Biochemist: The target is the NlpC/P60 domain of YafL, a probable endopeptidase from Escherichia coli: HNITEVAIHRLEQQLGKPYVWGGTRPDKGFDCSGLVFYAYNKILEAKLPRTANEMYHYRRATIVANNDLRRGDLLFFHIHSREIADHMGVYLGDGQFIESPRTGETIRISRLAEPFWQDHFLGARRIL

The starting design is an 89-residue minibinder: QRELEAEIRRALERFAYEFYDEDEDEEDEDYYVEFGGIIHEQLEKGLSDEEFLRFLERFLRRTPARTERERRARRLLERLIRIVRRALQ

Here is the predicted structure of the unmutated complex.
């Protein structure tokens, strides 16, 4: 619980920073998984892998049912592939998640209920 | 074509995110991320496979081969060109 709020605080400090493909640094920006890599790996004993798809398949993560989402759960999407998790964000509660979306955009809070996110949702994982 | 795009994205991720031991130069890592980012930006434009191939071929022609990181970057472009050409057959 306390660890979860530390991770979320680290994520929220990045709001408004640019999406940068390959980015993991607060001073330059983040891609989708780079944001999570930055926020979580300082906290975790066993570090997350670097990519969204590696995180989606990470053996130490618990699979989370859609009706059991909690703050800090990782949300995964398939934007460009039917089978590969190629986008992700972190659930904040109340149907909201934080994400670094795409080139030209900034880290933001999005709503899981929007049709785009519903159409591309793969599933959730719990690490914390 | 989603499968083609996924293959390209995986190749870009390996190029930029392959872990190096602590001996790897941060400037090389930044170079690979910036280089891959240029390709990724073009991929997000929704180009046809043929348009994307033409971009890759132009980019290859403009990428020097004087340093090892540049040669590695050229090898990525050559691989991507082969991938896209195969898909267009």
């Amino acid at each position: 619980h306390n660890i979860t709020e530390v991770a979320i605080h680290r994520l929220e400090q990045q709001l408004g920073k640019p999406y940068v493909w390959g980015g993991t640094r607060p001073d330059k920006g983040f891609d989708c998984s780079g944001l999570v890599f930055y926020a979580y790996n300082k906290i975790l004993e066993a570090k997350l892998p670097r990519t969204a798809n590696e995180m989606y398949h990470y053996r130490r993560a618990t699979i989370v049912a859609n009706n059991d989402l909690r703050r800090g759960d990782l949300l995964f999407f398939h934007i460009h592939s039917r089978e590969i998790a190629d986008h992700m964000g972190v659930y904040l509660g109340d149907g909201q998640f934080i994400e670094s979306p795409r080139t030209g955009e900034t880290i933001r809070i999005s709503r899981l209920a929007e049709p785009f996110w519903q159409d591309h949702f793969l599933g959730a994982r719990r690490i914390l | 074509q989603r499968e083609l795009e996924a293959e390209i994205r995986r190749a870009l991720e390996r190029f930029a995110y392959e872990f190096y031991d602590e001996d790897e130069d941060e400037e090389d890592e930044d170079y690979y991320v910036e280089f891959g980012g240029i390709i990724h930006e073009q991929l997000e434009k929704g180009l046809s496979d043929e348009e994307f191939l033409r971009f890759l071929e132009r980019f290859l022609r403009r990428t020097p081969a004087r340093t090892e990181r540049e040669r590695r970057a050229r090898r990525l472009l050559e691989r991507l060109i082969r991938i896209v050409r195969r898909a267009l057959q």

Where does it sit?

Structural biologist: Mostly on target loops. The binder's first helix lays Leu12 and Ala16 against target Trp21 and Arg9 against target His80, while its Tyr17 hydrogen-bonds to target Gly22 and Asp31. From the second helix, Val33, His40 and Glu44 reach target Gly22, the Tyr19 and Trp21 pair, and Thr103, respectively. None of these binders has been made or assayed; structures and outcomes alike are computed.

Biochemist: Does E13D with H40F give a stronger or weaker candidate?

Structural biologist: Neither; the prediction is about the same, so the starting design remains the running best. Binder Phe40 rests on target Tyr19 and Trp21 as histidine does, suggesting either ring fits. The binder's shorter Asp13 gives up the contact with target Thr51.

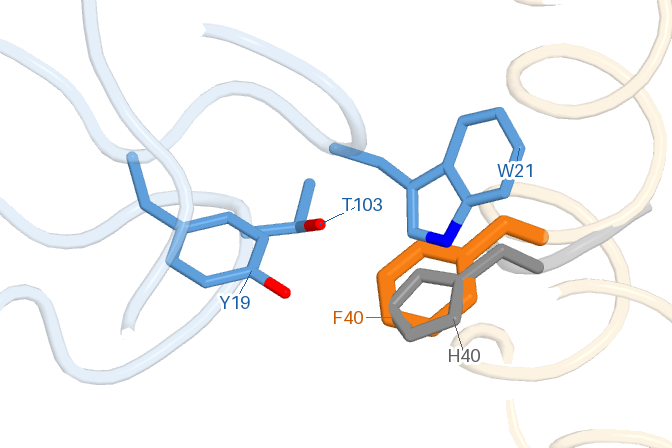
H40F near target Tyr19, Trp21 and Thr103, with the old side chain gray, the new one orange and target residues blue. In every panel, a dashed line is a polar contact in that particular model; some don't hold up in repeat predictions, and the text doesn't count them.

Biochemist: What is the expected effect of A6S with D49P?

Structural biologist: A slight predicted improvement, and both carry forward. Binder residue 6 goes from grazing target Ser81 to grazing Ile84, and binder residue 49, in the third helix, has no lasting target contact either way. The contacts don't explain the gain.

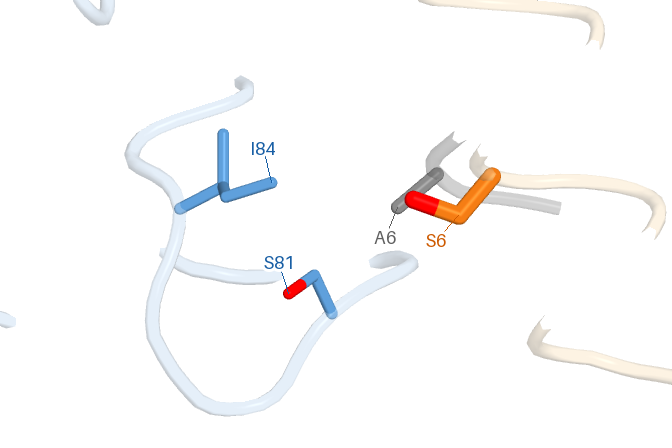
A6S beside target Ser81 and Ile84.

Biochemist: With L12A, would you call the binder stronger or weaker?

Structural biologist: Far weaker, by prediction, so leucine stays. Binder Leu12 lies against target Trp21, and with alanine the binder cannot be placed with confidence. I infer that the indole needs a substantial hydrophobic partner here, which a methyl group cannot supply.

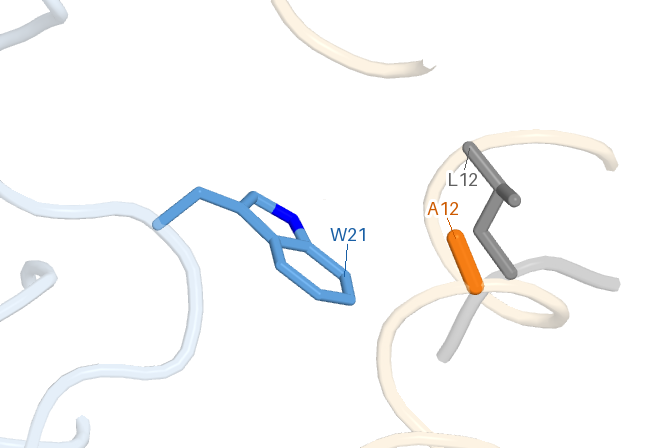
L12A beside target Trp21.

Biochemist: Is binding preserved with A16K and V33I?

Structural biologist: Preserved and greatly improved, as modelled; both enter the running best. Where binder Ala16 meets only target Trp21, Lys16 also reaches Gly22 and Arg50 and forms a salt bridge with Asp31. Its hydrocarbon stem suits the indole and its charged tip the carboxylate, apparently outweighing the nearby positive Arg50. Binder Tyr17 gives up its bond to Asp31 and shifts to target Glu54, while binder Ile33 keeps valine's contact with target Gly22. This trial alone cannot divide the credit.

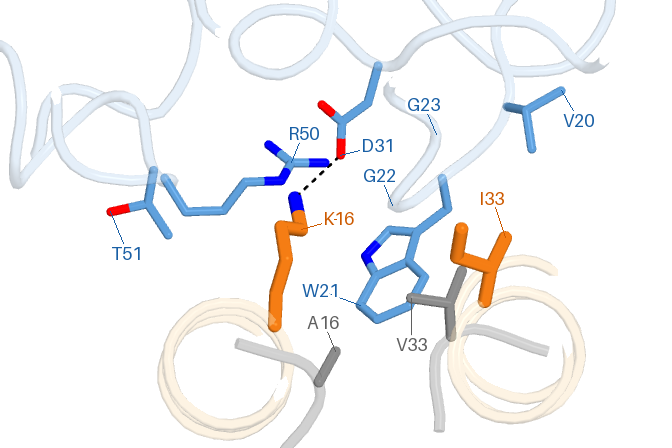
A16K and V33I with target Trp21, Gly22, Asp31 and Arg50.

Biochemist: Do E13F and Y20F make a stronger or weaker candidate?

Structural biologist: Much weaker, the prediction says, and neither is kept. Binder Tyr20, in a loop, hydrogen-bonds to target Thr24 and the Gly22 backbone. Phe20 loses both bonds and lies against target Phe37 and Arg50, while binder Phe13 settles on target Thr51. The missing hydroxyl is a plausible cause, though either mutation could contribute.

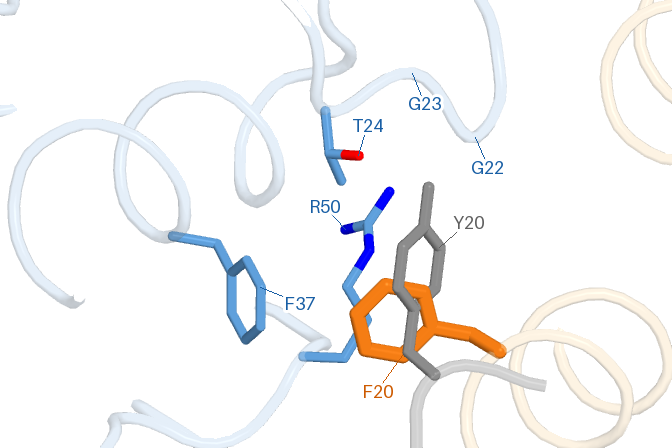
Y20F among target Gly22, Thr24, Phe37 and Arg50.

Biochemist: What should I expect from K16D with G36W?

Structural biologist: Sharply diminished predicted binding, so both are dropped. There is no reliable arrangement from which to read new contacts. Binder Asp16 would put a negative charge near target Asp31 in place of the salt bridge, and tryptophan could crowd the spot where binder Gly36 skims target Trp21. Either might be enough.

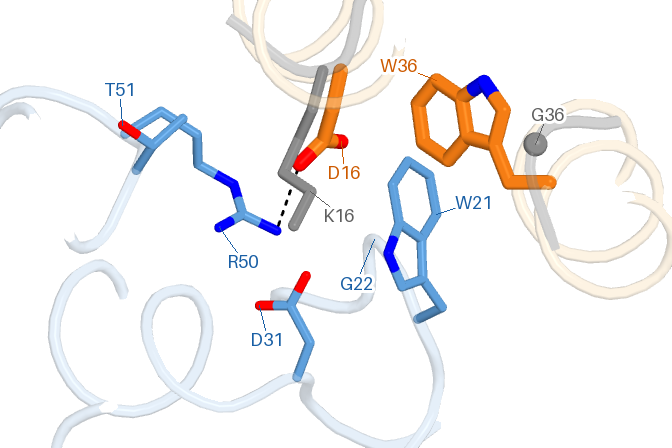
K16D and G36W with target Trp21, Asp31 and Arg50.

Biochemist: If R9W is made, is the result stronger or weaker?

Structural biologist: Slightly stronger, as computed, and it becomes the running best. Binder Trp9 keeps arginine's contact with target His80 and adds one with Asp86. A broad ring may cover this loop a little better than a flexible chain.

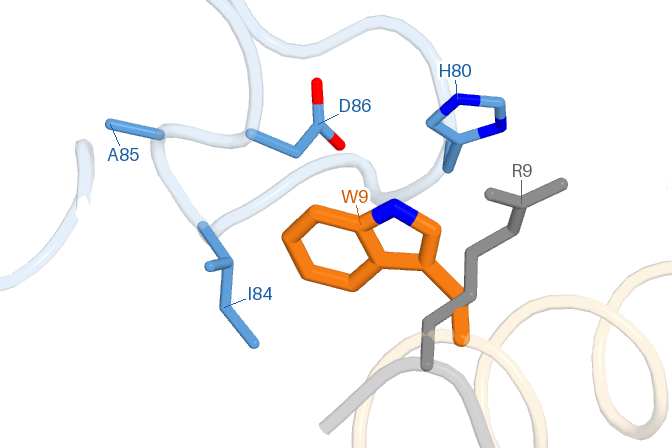
R9W near target His80, Ile84 and Asp86.

Biochemist: Is binding preserved with E13G and Y20F?

Structural biologist: No, it is predicted to fall steeply, and the running best stands. Binder Phe20 still touches target Gly22, Thr24 and Arg50, but without tyrosine's hydrogen bonds. Binder residue 13 hardly meets the target before or after, though glycine could loosen its helix. Both trials containing Y20F fare badly, which casts suspicion on it without isolating it.

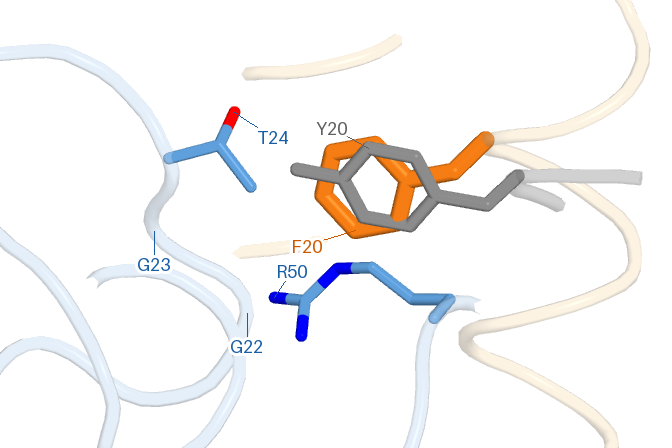
Y20F beside target Gly22, Thr24 and Arg50.

Biochemist: What is the expected effect of W9R with K16A?

Structural biologist: A large predicted loss, so neither reversion stays. Binder Arg9 keeps target His80 but loses Asp86. Binder Ala16 retains only target Trp21, and the salt bridge disappears, although binder Tyr17 regains its hydrogen bond to target Asp31. Since the exchange at position 9 matters only slightly by itself, losing Lys16 probably does most of the damage.

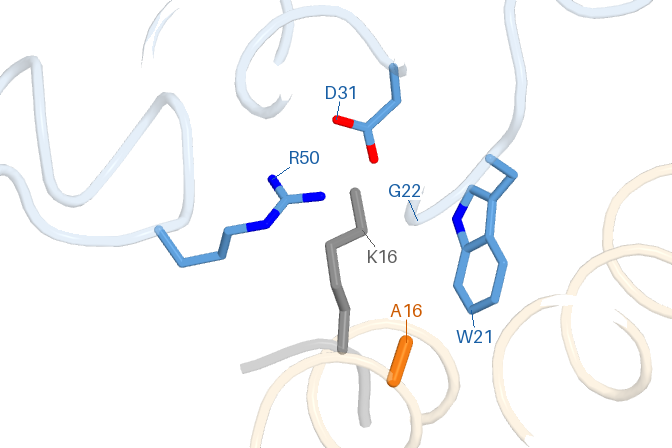
K16A with target Trp21, Gly22, Asp31 and Arg50.

Biochemist: Would you call the G36I variant stronger or weaker?

Structural biologist: Far weaker in the prediction, and it is set aside. Binder Gly36, in the second helix, just brushes target Trp21; with isoleucine, no dependable complex emerges. Together with the tryptophan variant, that suggests there is no room for bulk here. A residue can matter while making almost no contact.

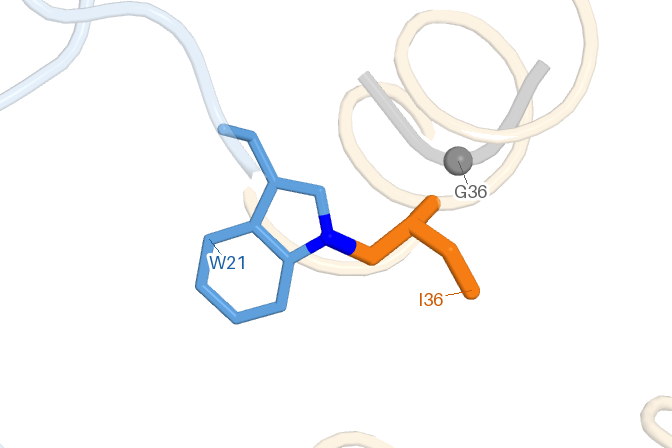
G36I beside target Trp21.

Biochemist: Does I33T preserve binding?

Structural biologist: No, modelled binding is greatly reduced, so isoleucine stays. Binder Thr33 keeps target Gly22 and even adds Trp21, but binder Tyr20 loses its hydrogen bond to Gly22 and its packing against target Thr24 and Arg50. A polar group at position 33 may unsettle that neighbouring arrangement.

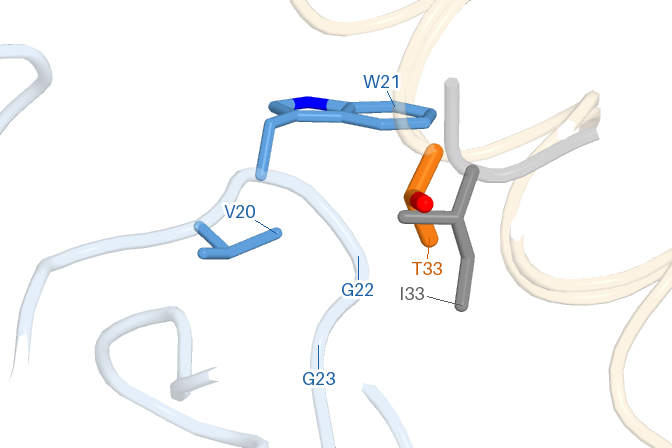
I33T against target Val20, Trp21, Gly22 and Gly23.

Biochemist: Is Y20Q a stronger or weaker candidate?

Structural biologist: Weaker, by prediction, and it is not kept. Binder Gln20 preserves the hydrogen bond to the target's Gly22 backbone and the contact with Arg50, but no longer bonds to or rests on Thr24. Taken with the phenylalanine variants, this suggests tyrosine is useful for its ring and hydroxyl together.

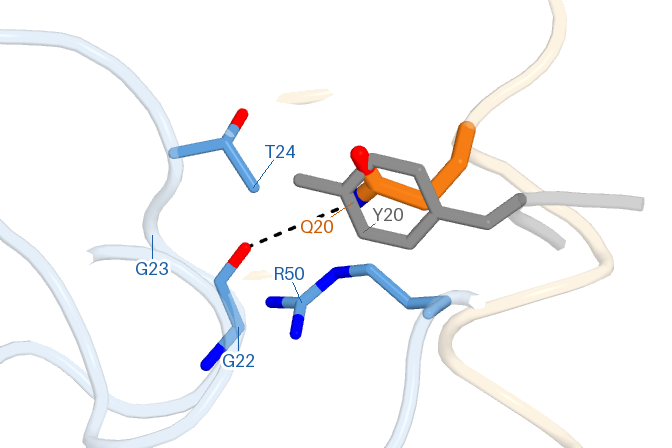
Y20Q near target Gly22, Thr24 and Arg50.

Biochemist: What effect should Y17E have?

Structural biologist: It is expected to enhance binding, and it joins the running best. Binder Tyr17 by now leans only on target Glu54, in a helix; Glu17 touches both that residue and target Thr51. The added contact may help, but bringing two carboxylates close would normally cost something, so the contacts explain this only partly.

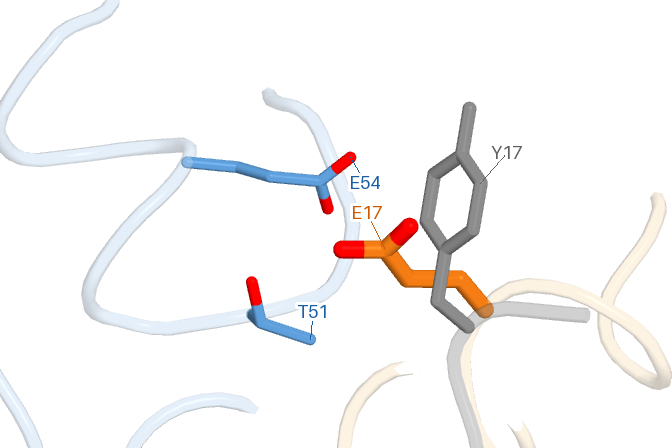
Y17E beside target Thr51 and Glu54.

Biochemist: With W9Y, is the binder stronger or weaker?

Structural biologist: Neither; computed binding is comparable, and tryptophan stays. In the running best, binder Trp9 now rests only on target His80. Tyr9 does so too and adds a hydrogen bond to it, with no evident benefit. Either aromatic side chain seems adequate.

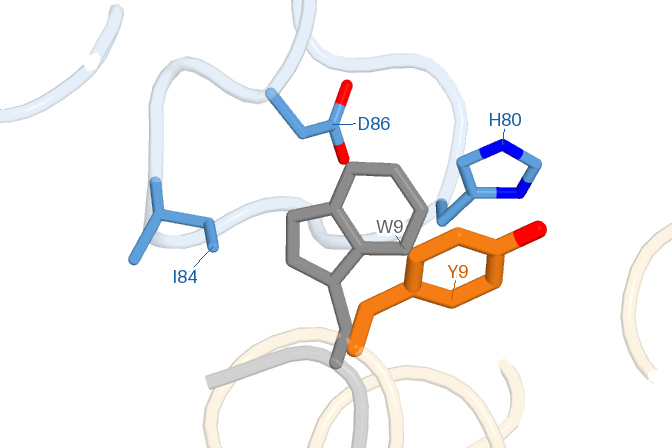
W9Y near target His80, Ile84 and Asp86.

Biochemist: Is binding preserved with R10A and Y32F?

Structural biologist: Yes, essentially preserved in the prediction, and the running best is unchanged. Binder Ala10 loses arginine's contact with target Ile84, and binder residue 32 only skirts target Trp21 with either ring. Binder Glu26 gains a salt bridge to target Arg25, so the Ile84 contact may be either dispensable or compensated.

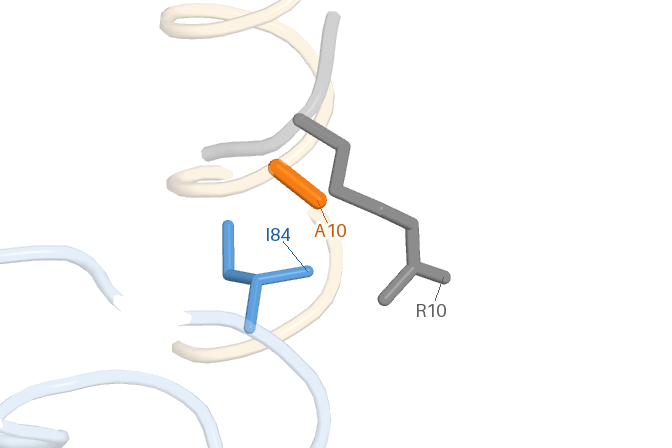
R10A beside target Ile84.

Biochemist: Which design comes out best overall?

Structural biologist: The one carrying A6S, R9W, A16K, Y17E, V33I and D49P: QRELESEIWRALERFKEEFYDEDEDEEDEDYYIEFGGIIHEQLEKGLSPEEFLRFLERFLRRTPARTERERRARRLLERLIRIVRRALQ

It is predicted to bind far better than the start, with a confidently modelled interface.

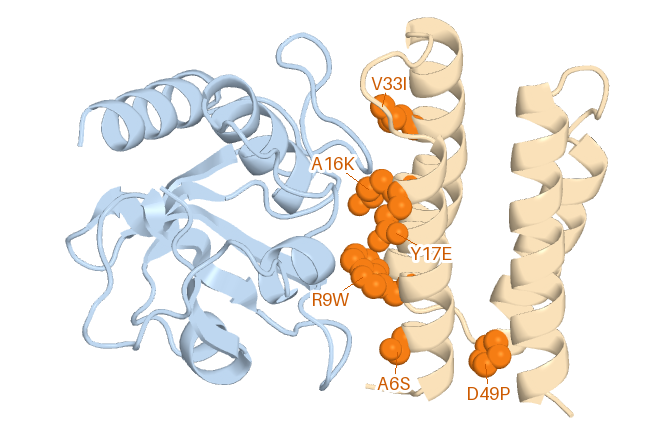
The whole final complex, with the target pale blue, the binder pale orange and side chains that differ from the start as orange spheres.

Biochemist: So what does this target want from a binder?

Structural biologist: The predictions favor a close fit around target Trp21 and Gly22. On the binder, that means a hydrophobic leucine at 12, a nonpolar branched residue at 33, glycine leaving room at 36, and lysine at 16 reaching past Trp21 to target Asp31. Tyrosine is preferred at binder position 20, though the final model shows only its packing against target Arg50, so the role of its hydrogen bonds is uncertain.

Around that core, the predictions slightly favor an aromatic at binder position 9 against target His80, and prefer glutamate to tyrosine at 17 with Lys16 present. Binder Phe19 and His40 add rings against target Trp21, binder Glu29 and Asp30 pair with the target's Arg25 and Lys28 patch, and binder Glu44 bonds to target Thr103, though no trial isolates these. The predictions argue against shrinking Leu12, putting bulk at 36 or polarity at 33, replacing Tyr20, and trading Lys16 for something short or acidic.